Researcher: The target is a C_GCAxxG_C_C family protein from Clostridia, and the binder is a 68-residue minibinder.

Target: MDKVQLAVENFAKKKYNCTQAVVCAFCEDFGLSEVDGFRASEAFGGGMGKMGGVCGAVTGAYIIMGLANCAADLQNPTKSKMETYADVRELTKKFEDMNTSVLCRELKCEKPLRSCPGCVEDAAKLLVEYLEMRKQRQ

Starting binder: SDELSDSDFTPEDFKMIRRIRAEDRGEIVLSDEEKAREDAFHARVVARQKELRARRAARERGGGDPDQ

Here is the predicted structure of the unmutated complex.
């Protein structure tokens, strides 16, 4: 199954927001049901509740990166934190290199840099690349 | 200027912008040919934006410390 195509179809055909589109395409691989992923993601659309903040497709990628990388050790809550943050910064830089911004208001204002399905596609491609790279760390 | 302006866009570019907005609202789904044109438009906009940022950075290096 092509996860990138599924993420784009979640937005374009199922009418999920950008964050839901990305999260719901990947979340079940990490033990989060699609319904729970859908619910947890809703607030991040429109660059966080339509405030034009970080692109929802990119924050969706962050959610999946956390699910994939977090040690989930509640007795040692900082165990994976710095690695996860470094991975987030690297993915974010790649998205910025592709699109010149991660901010929804800059990507979609009167002079659009990228369409929403385009942002979903780009974020999903970067996320697939990240997850493959993580497998090689093992 | 150091930012994208209306002078960076042709009438055909404004048609593409309207299609992007409709796509964002979920009103259309692009054919493969339409997606290729959107990808080409996006590549031109990104290249122009990078050019403008490089121009600003060069001006800041060359004029960033005028003795005033």
């Amino acid at each position: 199954m092509d996860k990138v195509q599924l993420a784009v179809e979640n937005f374009a055909k199922k009418k999920y927001n950008c964050t839901q589109a990305v999260v719901c395409a990947f979340c079940e691989d990490f033990g989060l049901s699609e319904v729970d992923g859908f619910r947890a993601s809703e607030a991040f659309g429109g660059g966080m509740g339509k405030m034009g903040g970080v692109c929802g497709a990119v924050t969706g990628a962050y959610i999946i990166m956390g699910l994939a990388n977090c040690a989930a050790d509640l007795q040692n809550p900082t165990k994976s934190k710095m690695e996860t943050y470094a991975d987030v910064r690297e993915l974010t830089k790649k998205f910025e290199d592709m699109n010149t911004s991660v901010l929804c208001r800059e990507l979609k204002c009167e002079k659009p840099l990228r369409s929403c399905p385009g942002c979903v596609e780009d974020a999903a491609k970067l996320l697939v690349e990240y997850l493959e790279m993580r497998k090689q760390r093992q | 200027s150091d930012e994208l302006s209306d002078s960076d866009f042709t009438p055909e570019d404004f048609k593409m912008i309207r299609r992007i907005r409709a796509e964002d609202r979920g009103e259309i789904v692009l054919s493969d040919e339409e997606k290729a044109r959107e990808d080409a438009f996006h590549a031109r906009v990104v290249a122009r934006q990078k050019e403008l940022r490089a121009r600003r950075a060069a001006r800041e290096r060359g004029g960033g410390d005028p003795d005033q």

Where is the site?

Modeller: It centres on the target's loop from C109 to S115, flanked by D97 to T100 and by helical residues including C116, P117 and E121. All structures and binding effects here are computed, not measured. Each binder mutant is compared with the reference, the best design so far.

Researcher: Is D6→N with G26→Q better, worse or the same as the starting reference?

Modeller: Far worse, by prediction. Both are loop positions: D6 forms a salt bridge with target K111, and G26's backbone hydrogen-bonds to target K15. The mutant has no reliable pose, perhaps through lost charge or lost glycine flexibility.

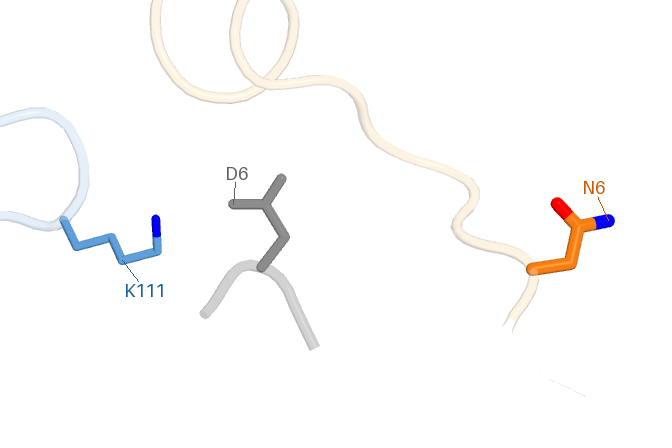
D6→N overlaid on the reference pose near target K111, with the old side chain gray, the new orange and target residues blue. Only one of the repeated predictions is pictured each time, with dashes for its possible hydrogen bonds; the discussion ignores those that don't recur across predictions.

Researcher: Is E23→A with D39→R tolerated without loss of affinity?

Modeller: No, predicted affinity falls. In helix 1, alanine gives up packing on target P117 and only grazes target F11. In helix 2, arginine trades a salt bridge with target R114 for one with target E121, close to the target's positive K125. Binder K35 loses its own bridge to E121, while binder E38 picks up R114, apparently without making up the difference.

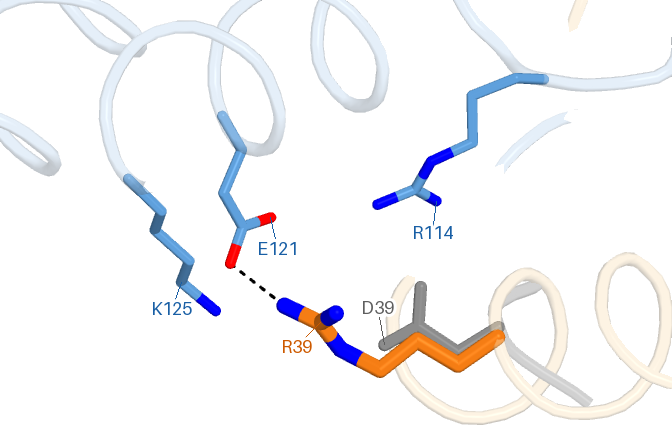
D39→R with target R114, E121 and K125.

Researcher: Does D6→Q with R53→S make a stronger binder?

Modeller: No, it is predicted to be much weaker and cannot be placed confidently. It removes the charge facing target K111 and the long helix 2 side chain that reaches target T100's backbone.

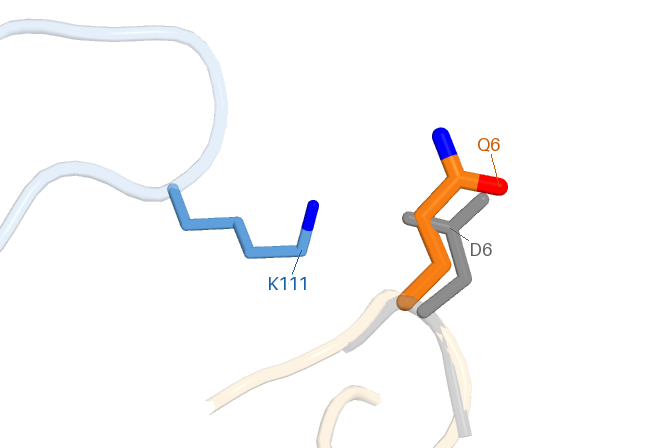
D6→Q on the reference pose, with target K111.

Researcher: I'm tempted to drop the F9→Q, E23→H, D39→E mutant. Would I miss a better binder?

Modeller: No, modelled binding declines sharply, leaving no dependable pose. In the reference, loop residue F9 rests against target K111, E23 against target P117, and D39 pairs with target R114. Glutamate keeps that charge but lengthens the reach; any of the mutations could be responsible.

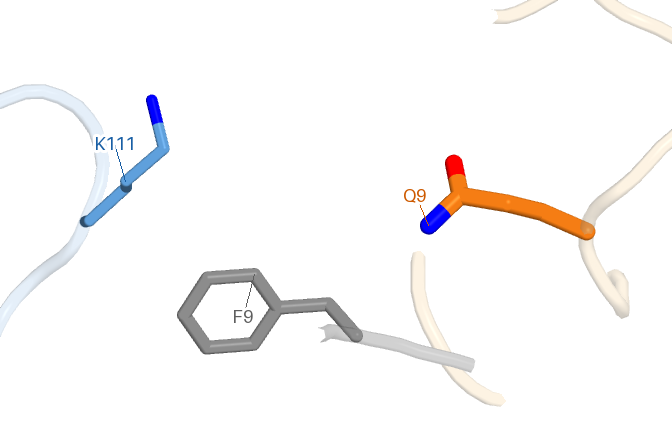
F9→Q on the reference pose, with target K111.

Researcher: True or false: I17→R, Q49→I and R53→E together favor binding.

Modeller: False; they are predicted to disfavor it strongly, and the placement is uncertain. Helix 1's I17 lies against target P112, where a charge may fit poorly. Q49 and R53 both meet target T100, and glutamate cannot donate arginine's hydrogen bond.

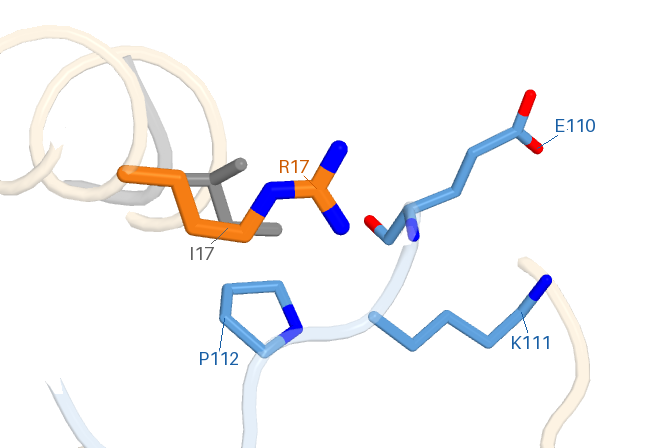
I17→R on the reference pose, with target E110, K111 and P112.

Researcher: Is binding gained or reduced with I20→A, E38→D and Q49→Y?

Modeller: Greatly reduced in the prediction, with no settled pose. Alanine trims helix 1's packing surface for target P112 and S115. In helix 2, aspartate may fall short of E38's hydrogen bond to that serine, while tyrosine adds bulk by target T100.

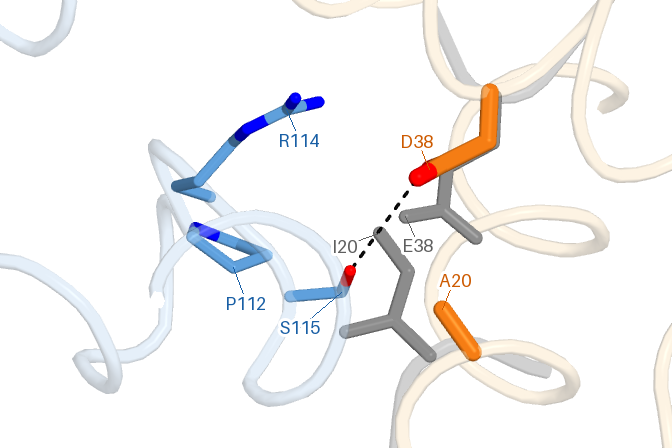
I20→A and E38→D with target P112, R114 and S115.

Researcher: Is the F9→I, G26→N, R53→L mutant better, worse or the same?

Modeller: Computed to be far worse, with no trustworthy pose. It gives up the ring against target K111, the glycine by target K15 and the hydrogen-bond donor to target T100. Their effects cannot be separated.

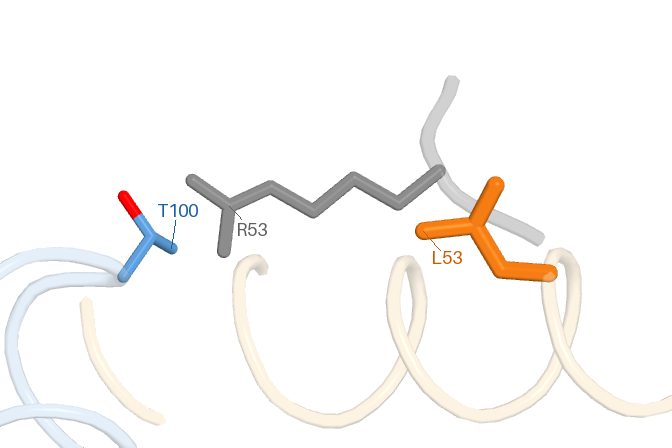
R53→L on the reference pose, with target T100.

Researcher: Is F9→E with D39→S tolerated?

Modeller: No, much of the predicted affinity is lost, along with any clear pose. Glutamate might seem to suit target K111, but phenylalanine offers a broad face for lysine's hydrocarbon stem. Serine also removes the charge paired with target R114.

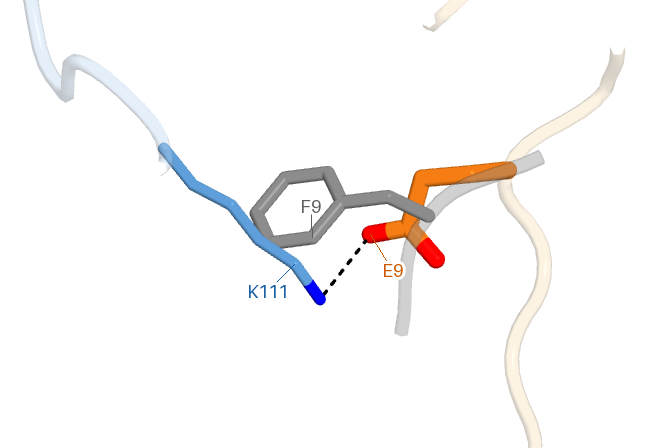
F9→E with target K111.

Researcher: Do D6→W, V46→S and Q49→L give a stronger binder?

Modeller: No, it is expected to be far weaker, and its placement is unresolved. Tryptophan cannot form the salt bridge to target K111, and serine offers less nonpolar surface where helix 2's V46 meets target N99 and T100. Leucine's own effect is hidden among these.

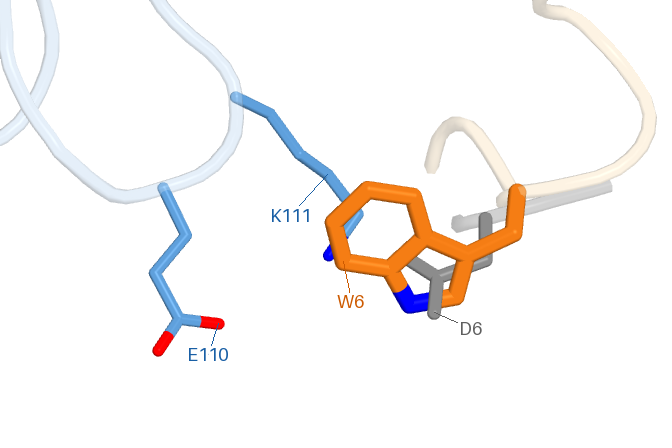
D6→W on the reference pose, with target E110 and K111.

Researcher: Would dropping R21→K with D24→S mean missing a better binder?

Modeller: Yes, keep it; predicted binding is far better, and it becomes the reference. Both helix 1 positions retain their hydrogen bonds to the target backbone, K21 at E110 and S24 at C116. Lysine adds packing against target E110 and P112, while serine lacks aspartate's contact with target K108. Binder L4 now touches target L113, and binder F14 and I17 reach target K111, although helix 2 loses some packing at target N99 and T100. The smaller side chains may together let helix 1 seat better.

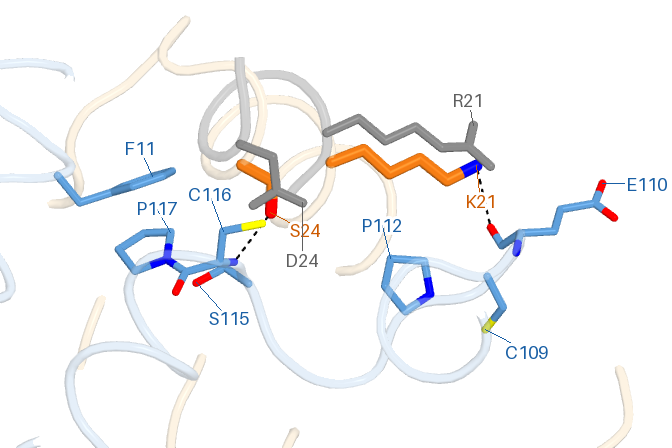
D24→S and R21→K with target F11, C109, E110, P112, S115, C116 and P117.

Researcher: True or false: adding L4→Y, I20→V and V45→E favors binding.

Modeller: False; predicted binding suffers badly, and no convincing pose emerges. Loop residue L4 and helix 2's V45 both touch target L113, a nonpolar neighbour that probably suits glutamate poorly. Valine also shortens the side chain against target P112 and S115.

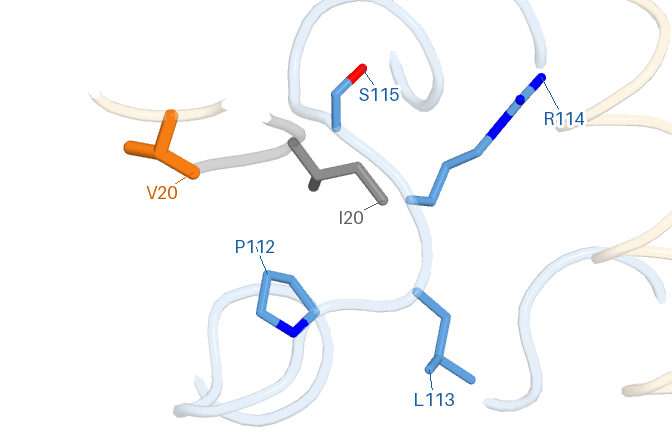
I20→V on the reference pose, with target P112, L113, R114 and S115.

Researcher: Is binding gained or reduced with K35→R and G64→L?

Modeller: Reduced, as modelled. In helix 2, arginine loses lysine's salt bridge to target E121 yet stays near the target's positive R114, plausibly leaving repulsion uncompensated. Loop position 64 makes no lasting contact either way, though an indirect effect is possible.

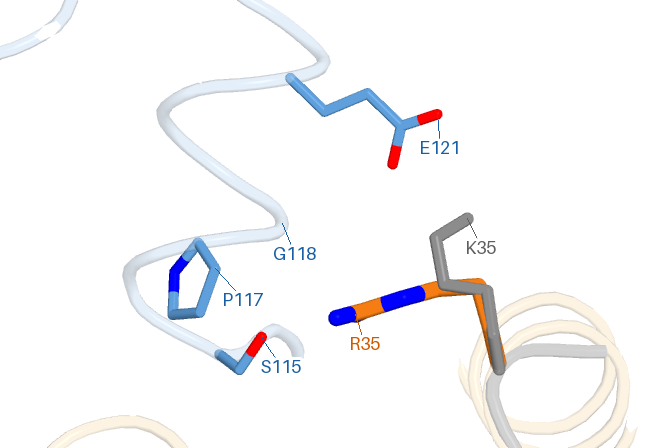
K35→R with target S115, P117, G118 and E121.

Researcher: Is the E3→Q, V45→H, Q49→L mutant better, worse or the same?

Modeller: Better, by prediction, so it becomes the reference. Loop position 3 still has no steady contact. H45 keeps the packing against target L113, and L49 that against target T100. Binder I20 gains contact with target L113, while binder E38 loses its hydrogen bond to target S115. Snugger packing is possible, but the contacts don't clearly explain the gain.

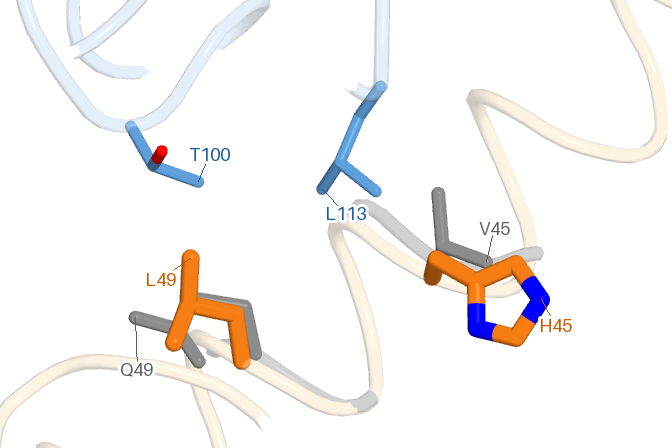
Q49→L and V45→H with target T100 and L113.

Researcher: Is F41→S with L49→Y tolerated?

Modeller: No, computed affinity drops steeply. Serine loses the packing that helix 2's F41 makes against target L113. Tyrosine touches both target T100 and L113, but binder R53 loses its hydrogen bond to the target backbone. Uncovering part of L113 or crowding near T100 could explain it.

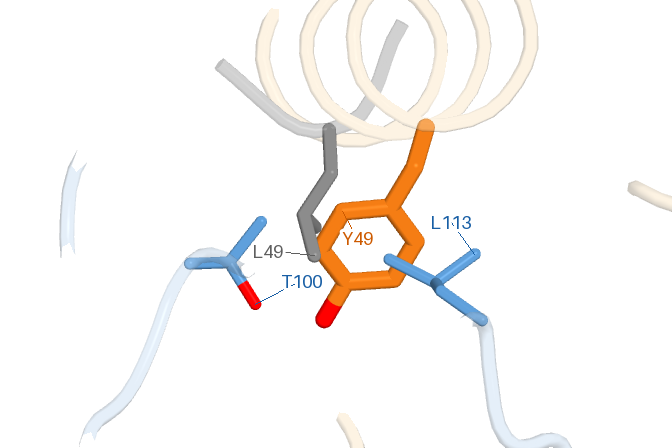
L49→Y with target T100 and L113.

Researcher: Does E23→L with K50→S bind more strongly?

Modeller: No, far more weakly in the prediction, without a credible pose. In the reference, E23 hydrogen-bonds to target S115, and helix 2's K50 engages both the charge and the backbone of target D97. Leucine's side chain cannot hydrogen-bond, and serine is short and neutral.

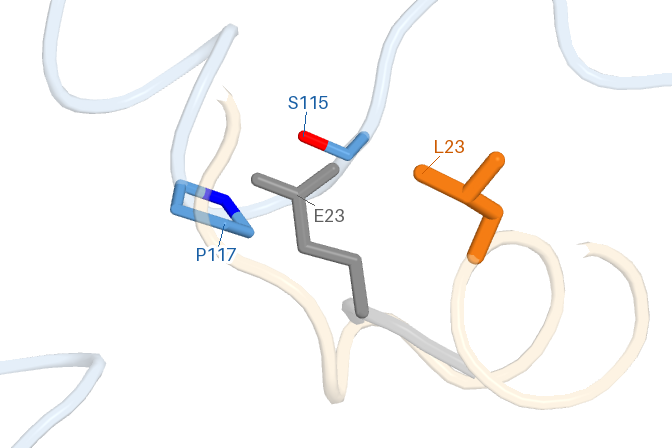
E23→L on the reference pose, with target S115 and P117.

Researcher: If I drop the K21→Q, H42→Y, R53→L mutant, do I miss a better binder?

Modeller: No, expected binding falls heavily, and the pose is indeterminate. In helix 2, H42 hydrogen-bonds to target M98's backbone and N99 while lying against target L113 and R114; tyrosine may be too large there. The other mutations alter the side chains that hold the target backbone at E110 and T100.

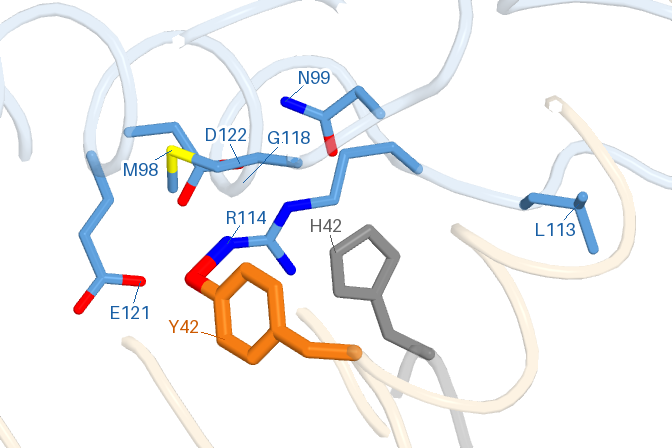
H42→Y with target M98, N99, L113, R114, G118, E121 and D122.

Researcher: Which design is best overall?

Modeller: The one carrying E3→Q, R21→K, D24→S, V45→H and Q49→L. It is predicted to bind far better than the start, with a confidently modelled interface.

Its sequence: SDQLSDSDFTPEDFKMIRRIKAESRGEIVLSDEEKAREDAFHARHVARLKELRARRAARERGGGDPDQ

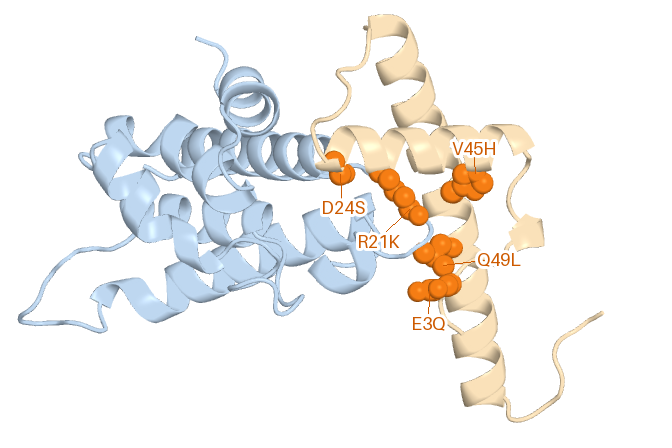
The final complex, with the target pale blue, the binder pale orange and side chains that differ from the start as orange spheres.

Researcher: What does this target want from a binder?

Modeller: The predictions favor covering the target's K111 to L113 stretch with nonpolar or ring side chains: binder F9, F14, I17, I20, F41 and H45. Binder V46 and L49 similarly cover target T100. They also favor hydrogen bonds to the target backbone from binder K21, a small S24, H42 and R53, plus one from E23 to target S115. Complementary charges surround these: binder D6, D39, K35 and K50 pair with target K111, R114, E121 and D97, respectively.

They argue against removing or reversing those charges, shrinking the packing residues, or putting charge into nonpolar contacts. Because every mutant combines mutations, each single-position preference remains an inference.